Editing a minibinder against an ESX-1 secretion-associated protein

The target is an ESX-1 secretion-associated protein from Amycolatopsis taiwanensis.

Target sequence: MYVHLPTLDKVKKNLESNAANVTDQAVAMKRFDTEDATAVGGRYGGAVVFGSADSDTRALGAKYNDMLHILSLVGTVFGQSIADAAESLGKAREHYHRTDTALAGE

Starting binder sequence: MSSLEEMQEIAEEIKSDFKKVLREFEDIKVEYPDNPPEAEKAFLRVYRKFIKKNRRRFRKLKRLYEEELKR

Predicted structure:
């Protein structure tokens, strides 16, 4: 298997950008959840999010907030996974650089 | 498609789906203010689909970059 270094560098940079974007979205979800928690009723006042005081509507609001929290954690994991892929391409590039006579381009 | 290009495509798909799930959650919140049981079903369906699809993408992304490390 061969590697074209300019393509590798481009893909690594694109992966870094995507990782940052996913992580930024995950942080934004966490901030939204935190802001909802500081509103009147907070997390236990989930009815504020759905606009009703009945127990089913409050339970749904709480479920919505729990799902946002879980999504934020998952987004952080996915962002890190993409960042790990970018780092791995950087390590592969270092290997190819050290064997520079084998890198006559394609 | 090269494995490098495939890694980039998978990352774009994850990013795109993450943005989409946020929009779908907001849409459900607006559409079902008076029907909590149906809203809950919709949230869970969206969440489960998102997790299942993106877990597969994550595993493939990991396999691809592990292959690049081996050369």
């Amino acid at each position: 298997m061969y590697v074209h270094l300019p393509t590798l560098d481009k893909v690594k940079k694109n992966l870094e950008s995507n990782a940052a974007n996913v992580t930024d979205q995950a942080v934004a979800m966490k901030r939204f959840d935190t802001e909802d928690a500081t509103a009147v009723g907070g997390r236990y006042g989930g009815a504020v999010v759905f606009g009703s005081a009945d127990s089913d509507t409050r339970a749904l609001g709480a479920k919505y907030n729990d799902m946002l929290h879980i999504l934020s954690l998952v987004g952080t994991v996915f962002g890190q996974s993409i960042a790990d892929a970018a780092e791995s391409l950087g390590k592969a590039r270092e290997h190819y650089h050290r064997t520079d006579t084998a890198l006559a381009g394609e | 498609m090269s494995s490098l290009e495939e890694m980039q495509e998978i990352a774009e798909e994850i990013k795109s789906d993450f943005k989409k799930v946020l929009r779908e959650f907001e849409d459900i919140k607006v559409e079902y203010p008076d029907n909590p049981p149906e809203a809950e079903k919709a949230f869970l369906r969206v969440y489960r689909k998102f997790i299942k699809k993106n877990r597969r993408r994550f595993r493939k992304l990991k396999r691809l970059y592990e292959e690049e490390l081996k050369r």

Every structure and binding effect described here comes from computer prediction, and none is measured.

What does Q to R at position 8 do to the starting binder, which is the first parent, or running best?

Result: Predicted affinity decreases. The binder's Q8 hydrogen-bonds to the target's N14 and rests against it, while the arginine variant has no reliable pose. A long, charged side chain may be a poor substitute for that pairing of amides. The parent stays.

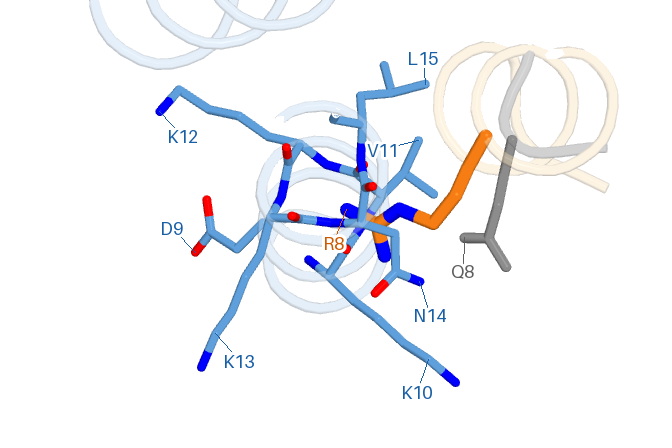
Q to R at position 8, overlaid on the parent's pose near target V11, N14 and L15, with the old side chain gray, the new one orange and target residues blue. Only one of the repeated predictions is pictured each time, with dashes for its possible hydrogen bonds; the discussion ignores those that don't recur across predictions.

How does F to M at position 18, in the binder's first helix, fare?

Result: The modelled interface improves greatly. Phenylalanine touches the target's V22, Q25, A26, M29, L71 and G75, and methionine keeps all but L71. A flexible hydrophobic chain probably fits between these target helices more easily than a rigid ring. The edit is carried forward.

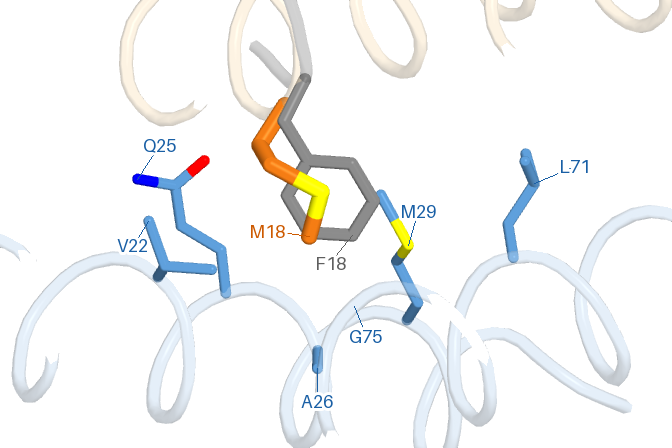
F to M at position 18, with target V22, Q25, A26, M29, L71 and G75.

What follows from combining L to E at position 4, Y to F at position 47 and R to Q at position 71?

Result: The variant underperforms badly in silico and is dropped. In the parent, L4 meets the target's L8, V11 and L89, Y47 lies against its M67, I70 and L71, and R71 hydrogen-bonds to its Y96. No trustworthy pose remains. A charge in the greasy patch around L4 is a plausible cause, but no edit is isolated.

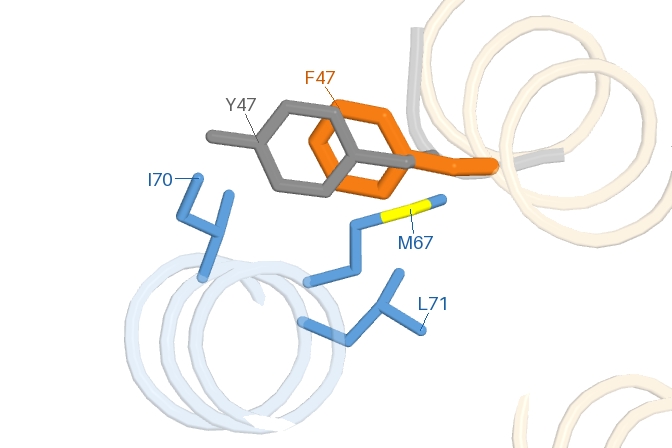
Y to F at position 47, with target M67, I70 and L71.

What about K to R at position 29, A to K at position 39 and E to D at position 40?

Result: Together they are predicted to diminish binding sharply, so the parent stands. Its K29 hydrogen-bonds to the target's Y64 and R43 backbone, A39 grazes target L60, and E40 forms a salt bridge with target K63. The variant cannot be placed with confidence. Crowding at 39 or a shorter reach at 40 could be responsible.

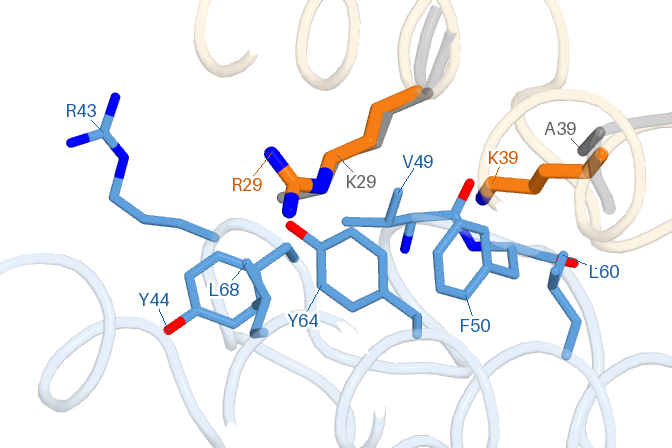
K to R at position 29 and A to K at position 39, overlaid on the parent's pose near target R43, L60 and Y64.

How does the binder respond to L to R at position 22?

Result: It is expected to be a much weaker binder, and the edit is set aside. Leucine contacts the target's M29 and F32, whereas arginine retains only M29. In this parent, the hydrophobic contact with F32 may be valuable.

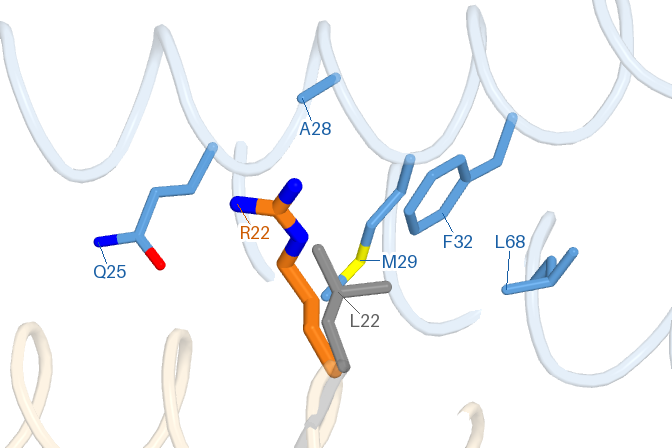
L to R at position 22, with target Q25, M29 and F32.

What happens with Q to M at position 8?

Result: Predicted affinity decreases steeply, leaving the parent unchanged. Methionine touches the target's V11 and N14 but cannot reproduce glutamine's hydrogen bond. Elsewhere, binder I14 loses target I82 and binder Y65 loses target S88. Both replacements suggest that a neutral amide suits this spot.

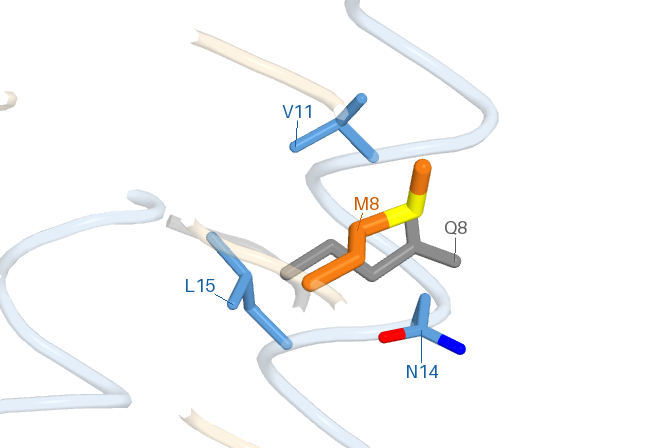
Q to M at position 8, with target V11, N14 and L15.

And F to N at position 43, in the binder's second helix?

Result: The modelled interface deteriorates severely, and the edit is discarded. F43 sits among the target's F50, L60, Y64 and M67, while the asparagine variant finds no dependable pose. A small polar group probably leaves this hydrophobic cluster underfilled.

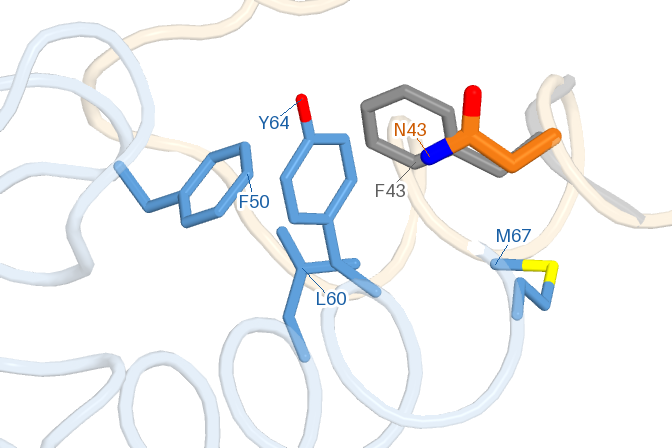
F to N at position 43, overlaid on the parent's pose near target F50, L60, Y64 and M67.

What does reversing a charge do, with E to R at position 68?

Result: The edit is predicted to diminish binding greatly and is not kept. Binder E68 leans on the target's L89, and with arginine the pose is uncertain. That contact alone does not explain so large an effect.

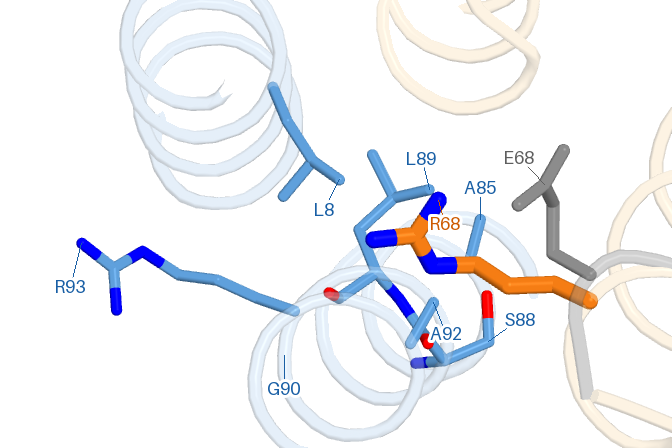
E to R at position 68, overlaid on the parent's pose near target L89, A92 and R93.

How does E to L at the same position, 68, compare with the parent?

Result: It underperforms in silico, so glutamate stays. Leucine only brushes the target's L89 and Y96. It apparently buries too little surface to repay the loss of a water-friendly side chain.

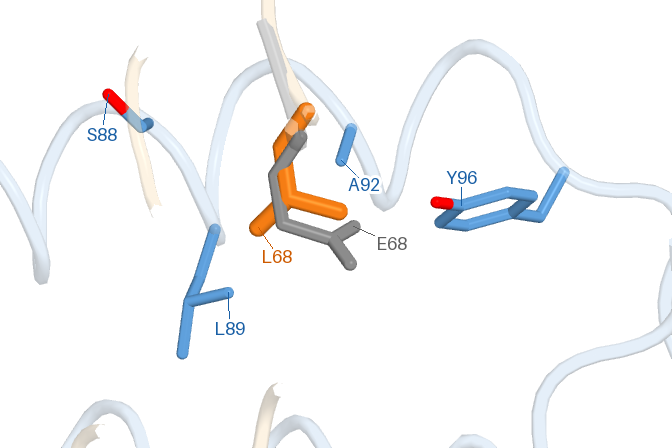
E to L at position 68, with target L89 and Y96.

What comes of A to S at position 11, L to D at position 22 and F to Y at position 58 together?

Result: Predicted affinity decreases drastically, and the set is rejected. The parent's A11 touches target N18 and I82, its L22 touches target M29 and F32, and its F58 touches target V77, F78 and S81. The variant's placement is unreliable. Aspartate beside hydrophobic residues is a suspect, though the blame cannot be assigned.

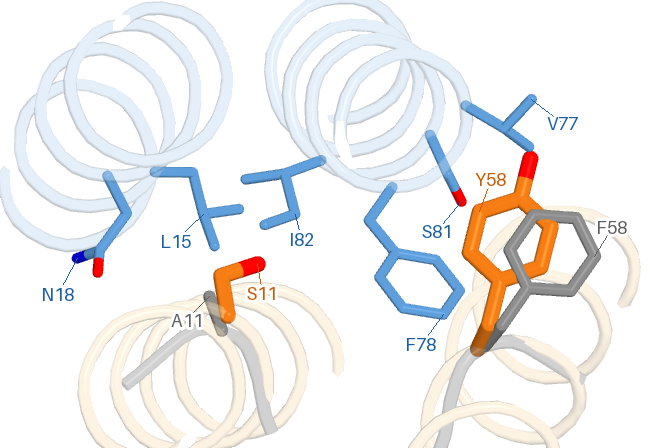
F to Y at position 58 and A to S at position 11, overlaid on the parent's pose near target N18, F78, S81 and I82.

Where does L to V at position 22 lead?

Result: A much weaker binder is expected, and leucine remains. Valine reaches the target's M29 but not F32. Being hydrophobic seems insufficient here when the side chain is shorter, and valine is also less comfortable in a helix.

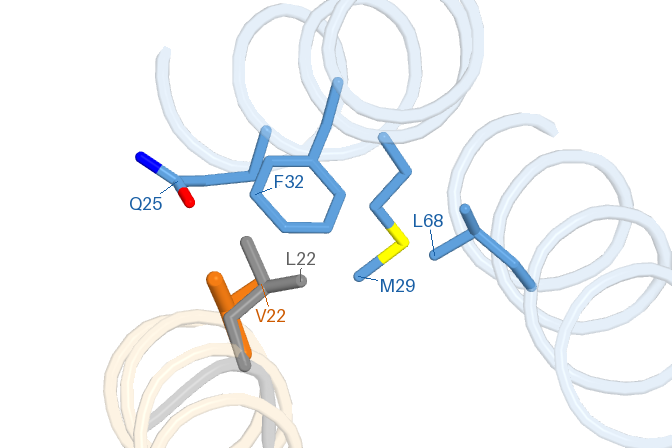
L to V at position 22, with target M29 and F32.

What about its neighbor in the binder, with V to D at position 21?

Result: This variant falls far behind the parent in silico and is dropped. V21 rests on the target's L71, and aspartate yields no credible pose. Pressing a carboxylate against leucine would strip away its water without supplying a polar partner, which may explain the loss.

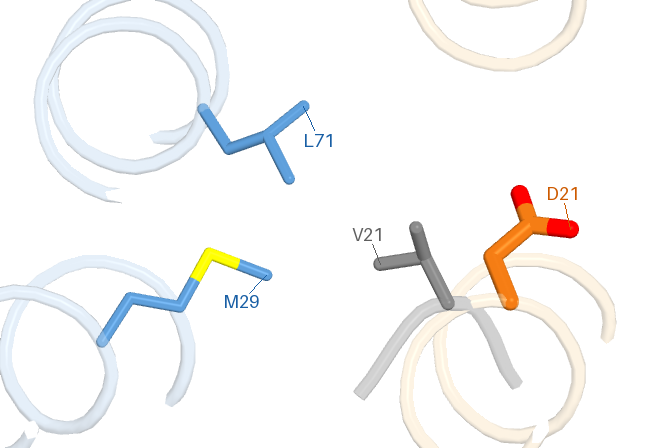
V to D at position 21, overlaid on the parent's pose near target M29 and L71.

How does A to E at position 11 turn out?

Result: The modelled interface deteriorates drastically, so the parent is retained. Binder A11 tucks against the target's N18 and I82, while the glutamate variant has no settled placement. The space is probably too tight for a long, charged side chain.

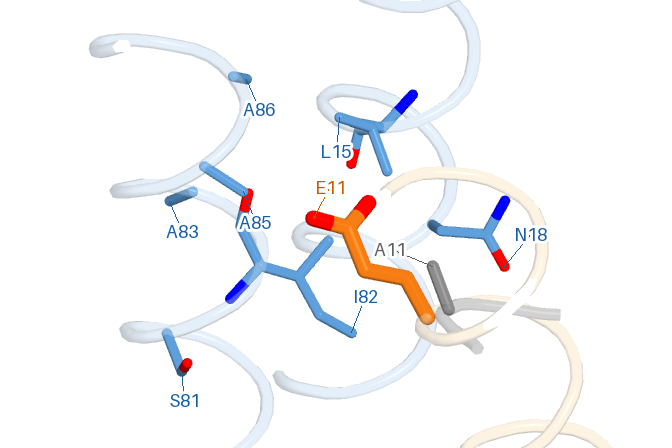
A to E at position 11, overlaid on the parent's pose near target L15, N18 and I82.

What is the effect of L to S at position 22?

Result: It is predicted to diminish binding heavily and is not adopted. Serine scarcely reaches the target's M29 and misses F32. Each single replacement for L22 in this parent gives up F32, which suggests that the contact matters in this arrangement.

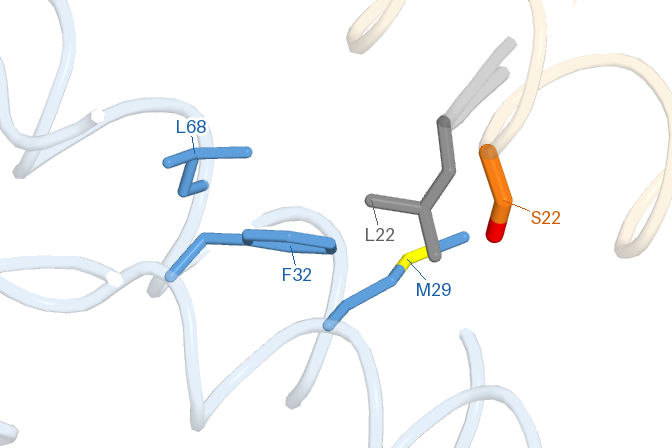
L to S at position 22, with target M29 and F32.

What does a larger ring do, with F to W at position 25?

Result: Predicted affinity decreases sharply, and phenylalanine stays. Binder F25 nestles among the target's Y64, M67, L68 and L71. With tryptophan no convincing pose emerges, perhaps because the double ring overfills the site.

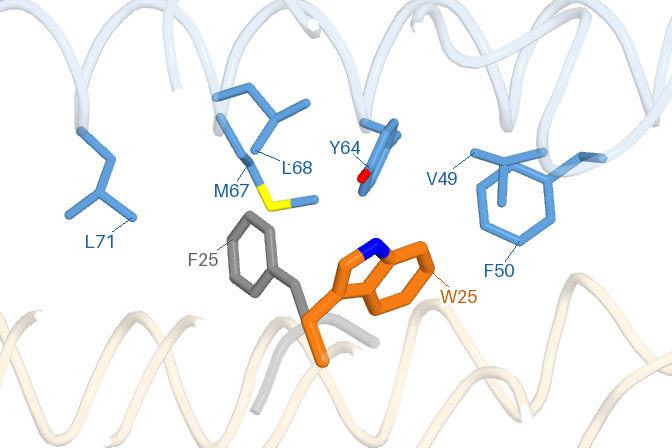
F to W at position 25, with target Y64, M67, L68 and L71.

And I to F at position 14?

Result: The edit is predicted to boost binding, giving a new parent. Isoleucine touches the target's V22, F78 and I82. Phenylalanine keeps V22 and F78 but trades I82 for V74 and G75, plausibly filling the room left by that glycine's missing side chain. Target F78 also gains binder I10, R57 and L61 as neighbors while losing binder F50. Binder K19 loses a backbone hydrogen bond to target Q25, and binder L22 no longer reaches target F32.

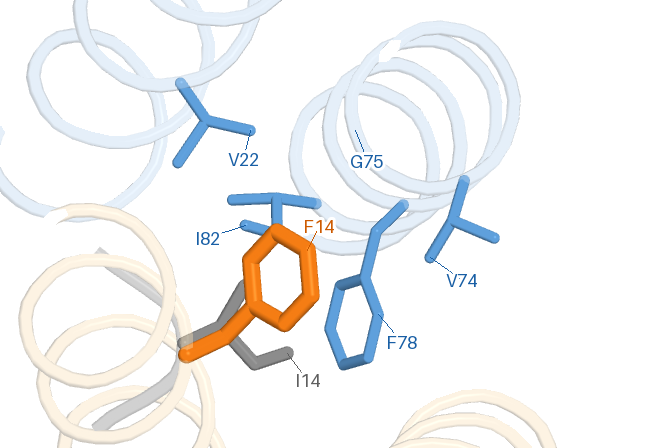
I to F at position 14, with target V22, V74, G75, F78 and I82.

How does this parent take K to R at position 29, P to L at position 36 and F to L at position 43?

Result: Predicted affinity is about the same, and the edits are not carried forward. R29 keeps target V49 and exchanges F50 for Y64. L36 keeps target L60 and exchanges D56 for F50 and T57. L43 loses target L60 but holds F50, Y64 and M67. Binder E40 shifts from target K63 to L60. Hydrophobic coverage seems to be redistributed, although gains and losses could be cancelling.

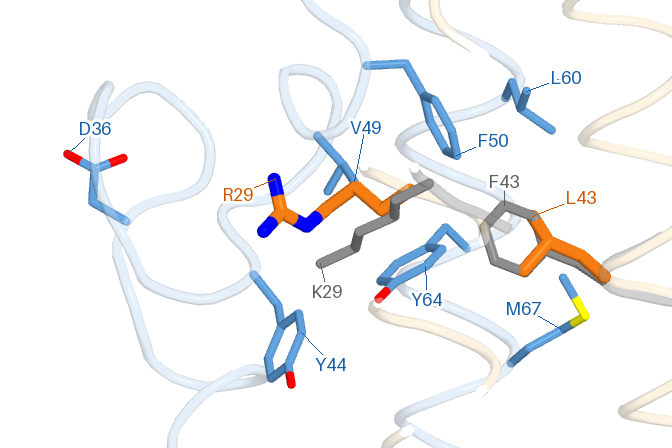
F to L at position 43 and K to R at position 29, with target V49, F50, L60, Y64 and M67.

What does F to Y at position 58 do alone?

Result: The variant roughly ties in silico, so the parent stays. Both rings contact the target's V77, F78 and S81. The added hydroxyl appears to be tolerated without contributing much.

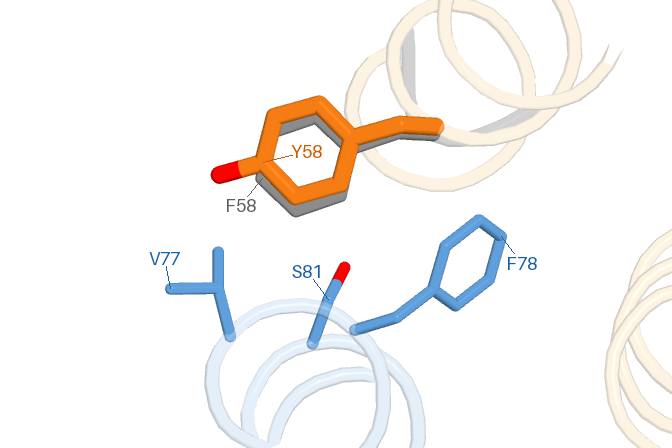
F to Y at position 58, with target V77, F78 and S81.

What happens with A to S at position 11, K to A at position 15 and L to R at position 22?

Result: The modelled interface improves, and all three edits are kept. S11 preserves alanine's contacts and adds a hydrogen bond to target N18. A15 gives up lysine's contacts with target N18, N21 and V22 but makes a backbone hydrogen bond to target Q25. R22 still touches target M29 and also hydrogen-bonds to Q25. Binder K19 regains its bond to Q25, and binder P37 and A39 meet target D56 and L60. Lost are the binder's E12 bond to target N18, E40 salt bridge to K63 and E68 contact with L89.

Arginine at 22 hurts the earlier parent, but here the leucine it replaces has already lost target F32, and the shorter residue at 15 may help open up Q25. These are inferences, and no single edit can claim the gain.

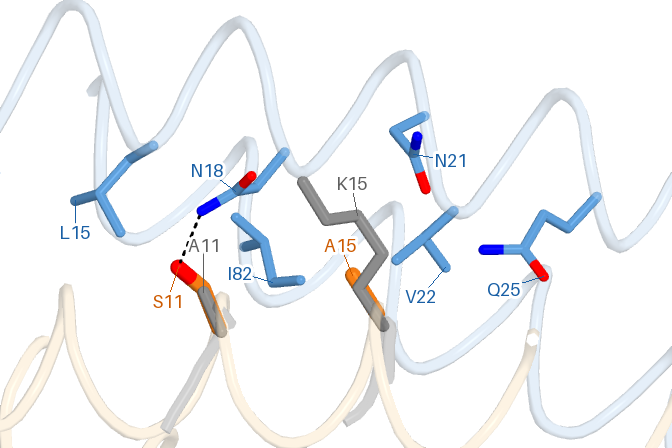
K to A at position 15 and A to S at position 11, with target N18, N21, V22, Q25 and I82.

That design is the best overall. It carries S11, F14, A15, M18 and R22, has a confidently modelled interface, and is expected to be a much stronger binder than the start.

Final binder sequence: MSSLEEMQEISEEFASDMKKVRREFEDIKVEYPDNPPEAEKAFLRVYRKFIKKNRRRFRKLKRLYEEELKR

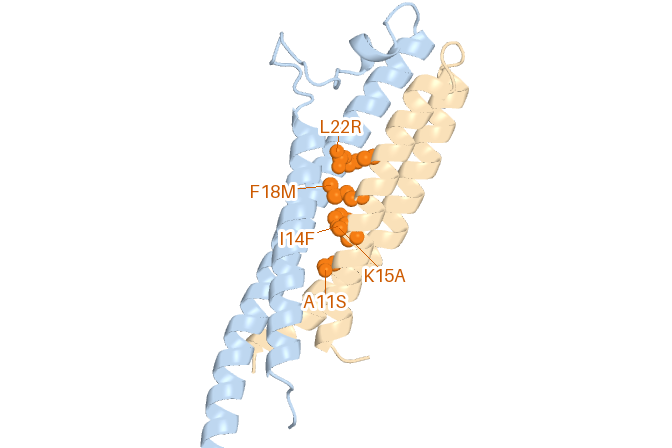
The final complex, with the target pale blue, the binder pale orange and side chains that differ from the start as orange spheres.

So what does this target want? The predictions favor a hydrophobic face with carefully sized side chains. The clearest evidence is for binder M18 and F14, a flexible chain and an aromatic ring flanking target G75. Binder V21, F25 and Y47 cover the region around target L71, and position 43 appears to need a sizeable hydrophobic residue beside target F50, Y64 and M67. Either phenylalanine or tyrosine serves at 58, against target F78.

The favored polar residues have specific partners: binder Q8 with target N14 and, as part of a combined change, a small S11 with target N18 and R22 with target Q25. Position 22 depends on context, preferring leucine in the parent where it reaches target F32. The predictions argue against acidic residues at binder positions 11 and 21, tryptophan at 25, asparagine at 43, arginine or methionine at 8, and arginine or leucine at 68.